User: The target is an HxlR family transcriptional regulator from Bacteroidota: MKKEDFLSATCSVTRALLVIGGKWSLRVIDEIGKEKKRYGELKKGIPQISEKMLIQELKLLTQNGILERKSYHEVPPRVEYSLTQLGLQTLPILDQIKVFGDDLLKTSANKM

The starting binder is a nanobody: EVQLLESGGGEVQPGGSLRLSCAASGFTISNYYMSWYRQAPGKQREWVSVIYRYDFTYYAESVKGRFTISRDNAKNTLYLQMSSLRAEDTAVYYCAKGTRGTGLIPDYWGQGTLVTVKP

This is the structural model for those sequences.
């Protein structure tokens, strides 16, 4: 995301989507939730995402202040991701998105 | 192994209150949709309430305003606080574990706890 696009956005929805509107952004956030997750755990939790895309999403979400990346000096090295305080604000939004997604399924099951 | 153990059922007079508990093991309750269902004698099992992964709650119209779903993540336990109980609330109540992805389809059930509201 270009910083100038974020700062010049005139609509709060647009500004939010610049941060969390990527194809995988909310899926990665949801897979972490209120936990600490390693790269391998995230890849297993979203098997459809390519490694390239997961690495890119983790980098962007970290740069945008949504994720915290912590590296430990171990053998092998251990890296964990967790939501920042800003990132935690996305979780109630995720629940509402899930309510809507569930309602879409109910509507489709009831329609011809 | 996933296990759900309900407790707190019993007999109560109309207008009374009960709190049901569901002790979960084999998974972390805060990572999943959790729900309550009930089945009255001779009827199909019906959905009562759900709590979403990040604590949004949703209720069947028949219990809205009278029942409250909650959980205690430290105790890995789901609750259903029932108040203003009516005869039609008499049923076996089941705790159900959802998946990470939807609140509509449980993948594990408890054994149930009987709630009887005397006429």
């Amino acid at each position: 995301m270009k910083k100038e696009d974020f700062l010049s956005a005139t609509c709060s929805v647009t500004r939010a989507l610049l941060v969390i509107g990527g194809k995988w952004s909310l899926r990665v956030i949801d897979e972490i939730g209120k936990e600490k997750k390693r790269y391998g755990e995230l890849k297993k939790g979203i098997p459809q995402i390519s490694e390239k895309m997961l690495i890119q999403e983790l980098k962007l979400l970290t740069q945008n202040g949504i994720l915290e990346r912590k590296s430990y000096h171990e053998v092998p090295p251990r890296v964990e991701y967790s939501l920042t305080q800003l990132g935690l604000q996305t979780l109630p939004i995720l629940d509402q998105i899930k309510v809507f997604g569930d309602d879409l399924l109910k509507t489709s099951a009831n329609k011809m | 192994e996933v296990q759900l153990l309900e407790s707190g059922g019993g007999e109560v007079q109309p207008g009374g209150s009960l709190r049901l508990s569901c002790a979960a093991s084999g998974f972390t309750i805060s990572n999943y949709y959790m729900s309550w269902y009930r089945q009255a004698p001779g009827k199909q099992r019906e959905w009562v309430s759900v709590i979403y992964r990040y604590d949004f709650t949703y209720y069947a119209e028949s219990v809205k305003g009278r029942f409250t779903i909650s959980r205690d993540n430290a105790k890995n336990t789901l609750y259903l606080q029932m108040s203003s109980l009516r005869a039609e609330d008499t049923a076996v109540y089941y705790c159900a574990k959802g998946t990470r992805g939807t609140g509509l389809i449980p993948d594990y059930w408890g054994q149930g706890t009987l709630v009887t509201v005397k006429p």

Where do they meet?

Model: At a mostly helical site, where the target's acidic D30, E31, E35, D95 and D102 accompany hydrophobic L91, L94, V99 and L105. All structures and binding changes here are computed predictions, not laboratory measurements. Numbering runs sequentially along each chain, without an antibody scheme.

User: The first step changes the binder's Y to F at position 54 and R to V at position 100. Y54 hydrogen-bonds to target D30 and rests against L91 and L94; R100 forms a salt bridge with target E31. What happens?

Model: The variant ranks far worse, with no reliable pose. Losing both the hydroxyl and the positive charge plausibly leaves two acids without partners.

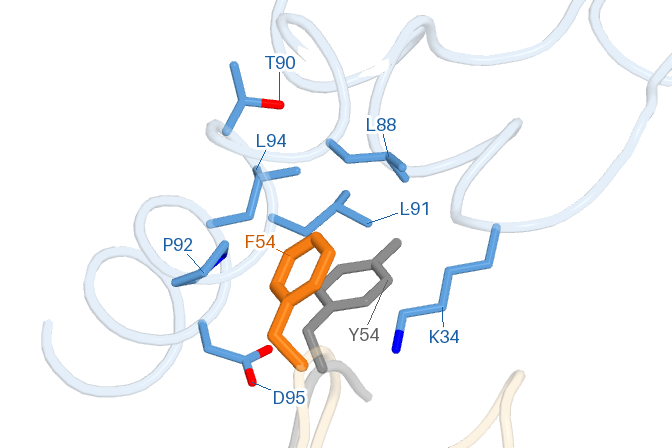
Y to F at position 54 is overlaid on the starting pose near target L91, L94 and D95, with the old side chain gray, the new orange and target residues blue. The close-ups each come from a single predicted structure, whose polar contacts are dashed; the description keeps to bonds found in a majority of the models.

User: What about Y to R at position 52, R to K at position 53 and Y to R at position 54? Y52 touches target D95, K98 and V99 and hydrogen-bonds to D102; the other two engage target D30.

Model: This is predicted to weaken binding greatly, leaving the pose uncertain. Flexible arginines may be poor substitutes for two packed rings, even beside acids.

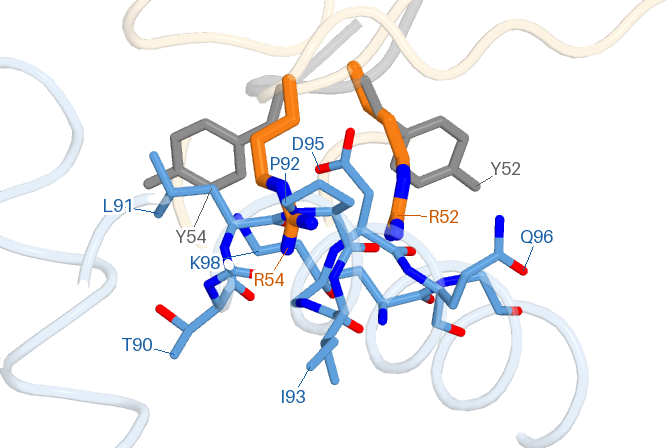
Y to R at positions 52 and 54 is overlaid near target L94, D95 and V99.

User: And R to N at position 100 with T to H at position 102? R100 pairs with target E31, and T102 hydrogen-bonds to target D102.

Model: It ranks far worse and cannot be placed confidently. Asparagine cannot form a salt bridge, and histidine may be too bulky for threonine's place.

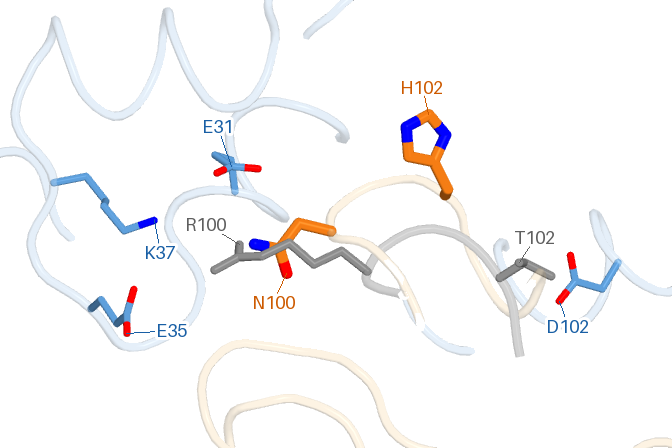
R to N at position 100 and T to H at position 102 appear with target E31 and D102.

User: Next come N to K at position 31 and L to V at position 104. N31 hydrogen-bonds to target E35; L104 lies against target D102, L105 and K106.

Model: Predicted binding weakens sharply, and no dependable pose emerges. The contacts offer no clear explanation, since lysine could suit E35 and valine remains hydrophobic.

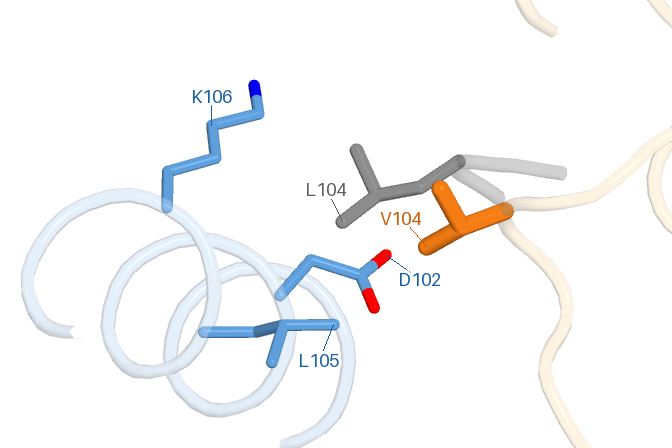
L to V at position 104 is overlaid beside target D102, L105 and K106.

User: What of N to R at position 31, Y to A at position 33 and D to G at position 55? N31 bonds to target E35, Y33 touches target K98, and D55's backbone bonds to target D95.

Model: This ranks better and becomes the incumbent, the design that further edits build on. R31 forms a salt bridge with E35, A33 makes no steady contact, and G55 keeps the backbone bond. Binder I105 also gains contact with target L105. Adding a charge pair and removing an acid near D95 may both help, though neither is tested alone.

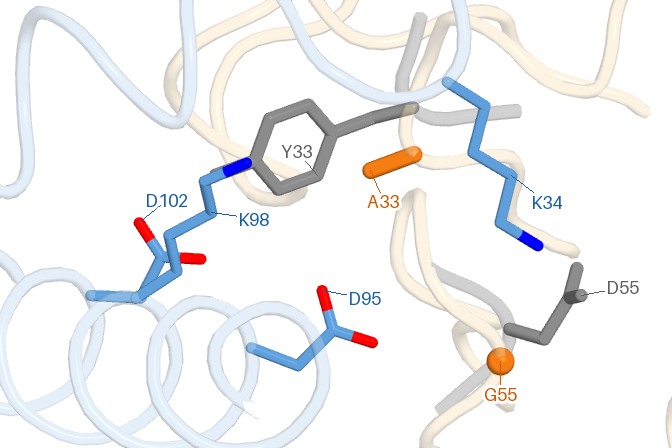
D to G at position 55 and Y to A at position 33 appear with target D95 and K98.

User: Now take Y to H at position 54, G to Q at position 55 and L to Y at position 104. The old residues contact target D30, D95 and L105, respectively.

Model: The result ranks far worse, without a trustworthy pose. Histidine may fall short of D30, or the larger residues may crowd the interface.

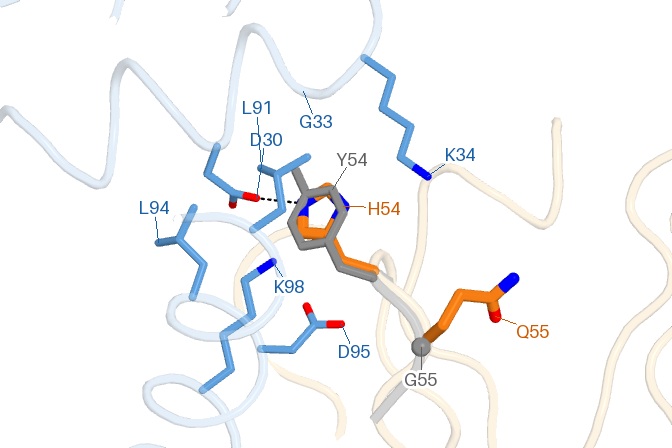
Y to H at position 54 and G to Q at position 55 appear with target D30 and D95.

User: How about Y to H at position 52, R to Q at position 53 and L to I at position 104? Y52 and L104 both meet target D102, while R53 pairs with target D30.

Model: These are predicted to weaken binding greatly, and placement is uncertain. A smaller ring and a lost salt bridge are plausible causes.

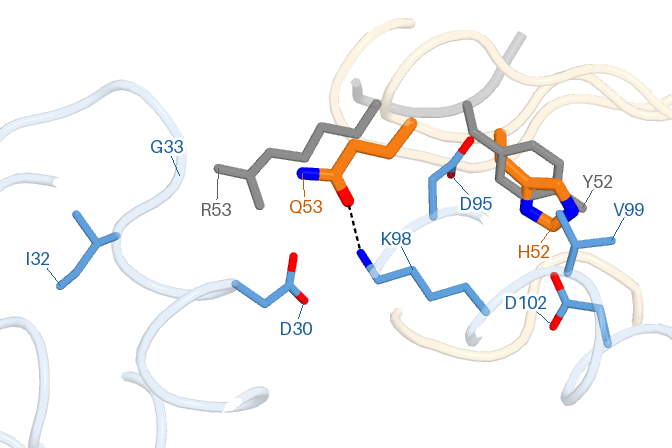
Y to H at position 52 and R to Q at position 53 appear with target D30, K98 and D102.

User: And R to N at position 53, G to R at position 55 and L to Q at position 104? Their current target partners include D30, D95 and L105, respectively.

Model: The design ranks far worse, with no convincing pose. Asparagine removes the charge facing D30, and polar glutamine may pack less well than leucine.

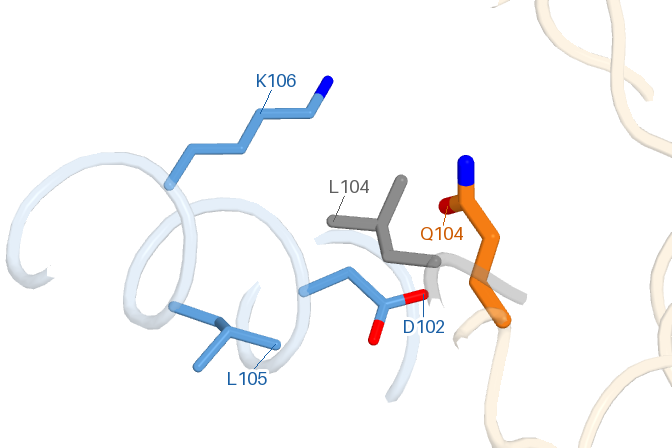
L to Q at position 104 is overlaid near target D102, L105 and K106.

User: What follows from F to K at position 56 with L to Y at position 104? F56 covers target D95, Q96 and V99; L104 meets target D102, L105 and K106.

Model: Modelled binding is much weaker, and the pose is unresolved. Lysine lacks phenylalanine's flat packing surface, and tyrosine may not fit leucine's space.

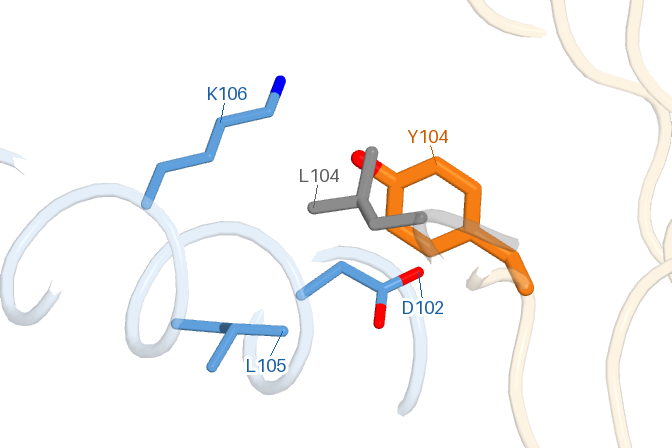
L to Y at position 104 is overlaid beside target D102, L105 and K106.

User: Next are Y to R at position 58 and R to K at position 100. Y58 touches target V99; R100 pairs with target E31, close to K37.

Model: The pair is predicted to strengthen binding, and both edits join the incumbent. R58 still touches V99 and adds a salt bridge to target D103. K100 retains the E31 bridge and gains a backbone hydrogen bond to target K98. The benefit probably comes from adding polar contacts while preserving existing ones.

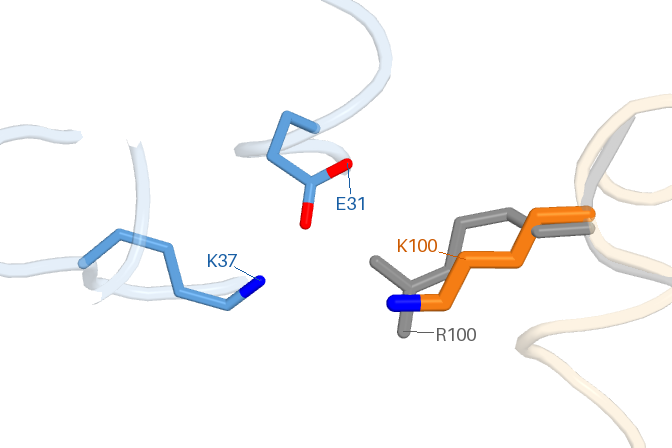
R to K at position 100 appears with target E31 and K37.

User: What about R to Y at position 58 with L to M at position 104? R58 contacts target V99 and D103, and L104 now rests on target D102 and K106.

Model: It ranks far worse. Y58 keeps V99 but loses the salt bridge. M104 touches D102 and bonds to it through the backbone, but leaves K106. Binder T102 and G103 also lose their hydrogen bonds to D102, suggesting that the disturbance spreads along the CDR3 loop.

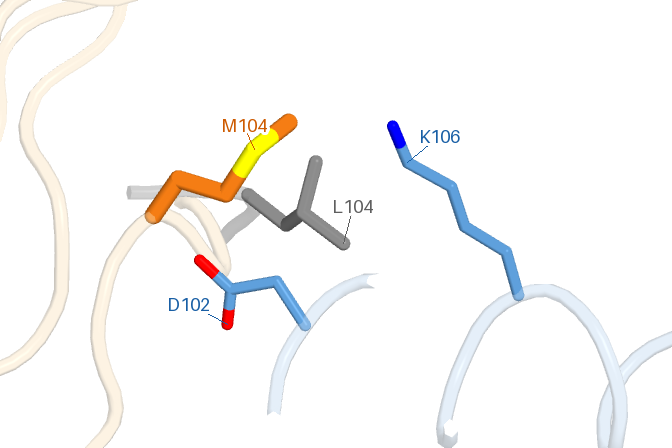
L to M at position 104 appears with target D102 and K106.

User: And R to N at position 31 with R to K at position 53? These arginines form salt bridges with target E35 and D30, respectively.

Model: The ranking is about level, so the incumbent stays. N31 only grazes E35, while K53 keeps both the salt bridge and the hydrogen bond to D30's backbone. Either positive residue seems to serve at 53, and the E35 bridge looks dispensable here.

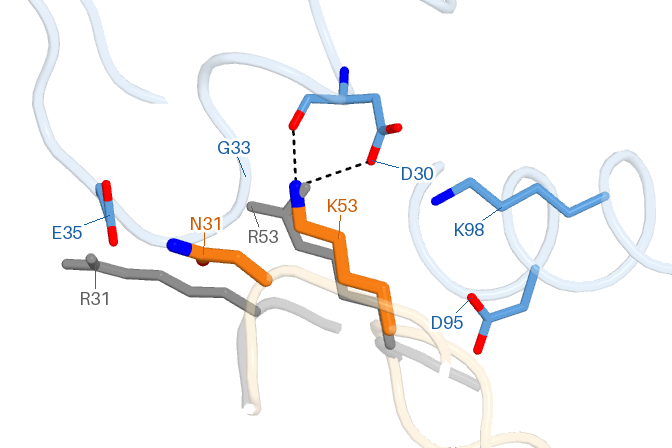
R to K at position 53 and R to N at position 31 appear with target D30 and E35.

User: Now consider I to F at position 29 and T to A at position 99. Neither old residue contacts the target steadily.

Model: This ranks better and becomes the incumbent. Neither new residue makes steady contact either. Binder K100 gains a hydrogen bond to target G45's backbone, Y54 loses its bond to target D30's backbone, and R31 approaches the target's like-charged K37. Altered loop shape is possible, but the contacts do not explain the gain.

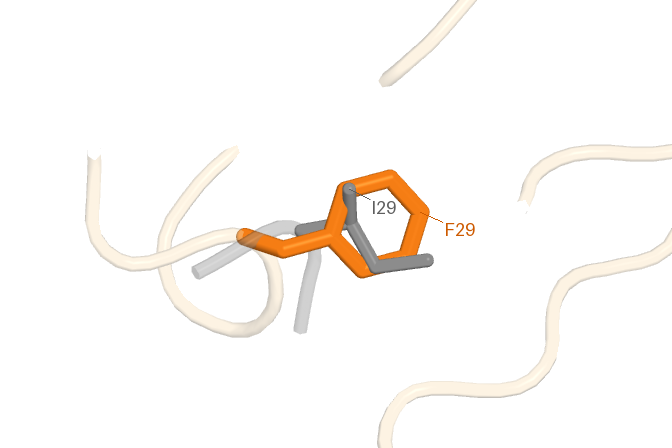
I to F at position 29 is shown with no target residue close enough to draw.

User: What of Y to L at position 54, G to S at position 101 and G to R at position 103? Y54 still bonds to target D30's side chain, G101 brushes target K98, and G103's backbone bonds to target D102.

Model: Predicted binding weakens greatly, with no credible pose. Leucine's side chain cannot hydrogen-bond, and replacing two glycines may strain CDR3.

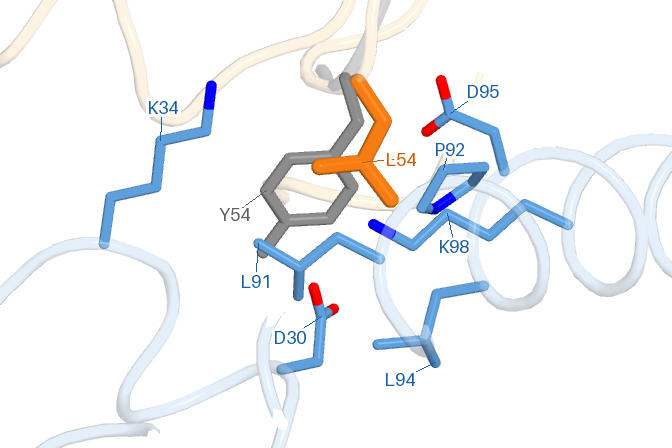
Y to L at position 54 is overlaid near target D30, L91 and L94.

User: How about Y to H at position 52 with Y to F at position 54? These tyrosines pack around target D95 and hydrogen-bond to target D102 and D30, respectively.

Model: The variant ranks far worse and lacks a reliable placement. Both positions remain aromatic, so tyrosine's reach and hydroxyl probably matter at one or both.

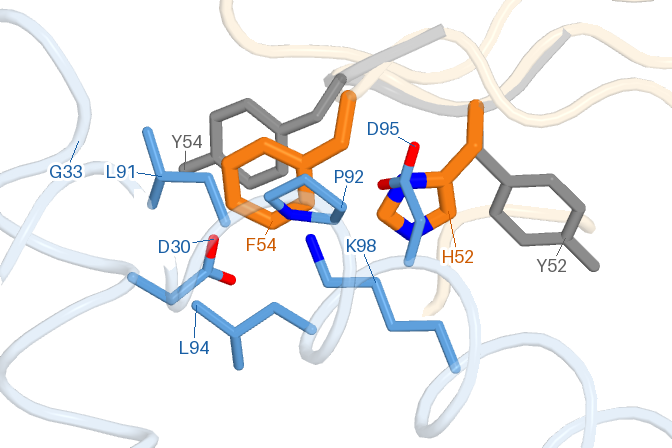
Y to F at position 54 and Y to H at position 52 are overlaid near target D30, D95 and K98.

User: And Y to R at position 54, T to S at position 102 and L to Y at position 104? Y54 contacts target D30, L91, L94 and D95; the others bond to target D102.

Model: Together they are predicted to weaken binding sharply, leaving the pose in doubt. Arginine at 54 and tyrosine at 104 may fit poorly, as both occur in earlier low-ranking combinations.

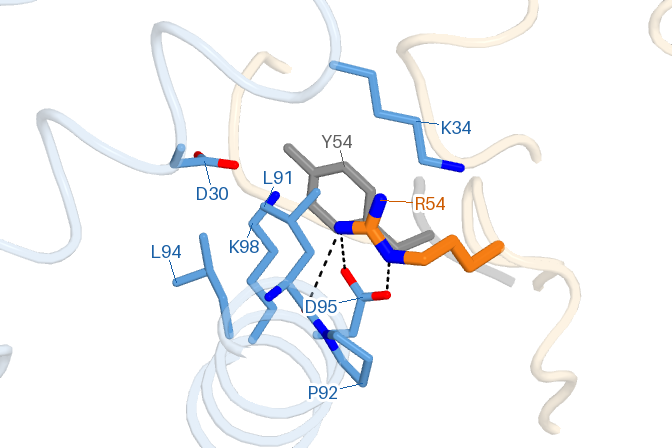
Y to R at position 54 appears with target D30, L91 and D95.

User: Next are L to I at position 104 and I to T at position 105. Both old residues touch target L105, and L104 also meets target D102 and K106.

Model: Predicted binding is essentially unchanged, and the incumbent stands. I104 keeps all three packing partners, though not the backbone bond to D102; T105 has no steady contact. Isoleucine thus seems acceptable at 104, and the contact from binder position 105 looks optional.

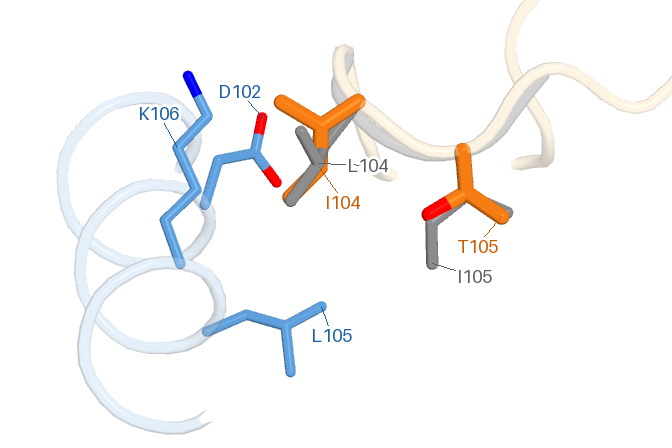
L to I at position 104 and I to T at position 105 appear with target D102, L105 and K106.

User: What about K to R at position 100 with L to V at position 104? K100 engages target E31 and G45; L104 lies against target D102, L105 and K106.

Model: It ranks about the same, so neither edit is kept. R100 preserves both contacts, V104 touches only D102, and binder R31 gains a salt bridge to target E31. That bridge may offset the reduced packing. Valine's earlier poor showing may therefore reflect its companion edit or the different background.

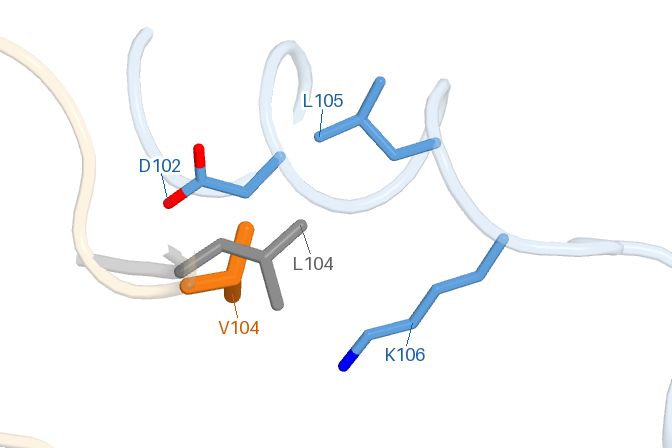
L to V at position 104 appears with target D102, L105 and K106.

User: Which design ranks best overall?

Model: The incumbent carrying F29, R31, A33, G55, R58, A99 and K100, which ranks far better than the start and has a confidently predicted interface: EVQLLESGGGEVQPGGSLRLSCAASGFTFSRYAMSWYRQAPGKQREWVSVIYRYGFTRYAESVKGRFTISRDNAKNTLYLQMSSLRAEDTAVYYCAKGAKGTGLIPDYWGQGTLVTVKP

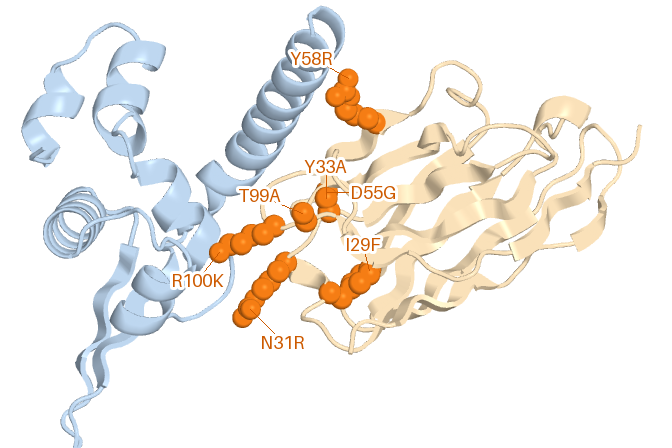
The final complex shows the target in pale blue and the binder in pale orange, with side chains that differ from the start as orange spheres.

User: What does this target want from a binder?

Model: The predictions favor an aromatic CDR2 core, with binder Y52, Y54 and F56 lying along the target helix from L91 to V99 and the tyrosines hydrogen-bonding to target D102 and D30. Around it, they favor positive side chains facing the target's acids: arginine or lysine at 53 for D30 and at 100 for E31, and arginine at 58 for D103. Charge at binder position 31 seems optional.

Binder G55, T102 and G103 supply hydrogen bonds with little bulk, and position 104 suits leucine, with isoleucine or valine tolerated in some combinations. The predictions argue against replacing the core aromatics, neutralizing 53 or 100, enlarging the interface glycines, or putting tyrosine, glutamine or methionine at 104. Since every step combines edits, each single-position preference remains an inference.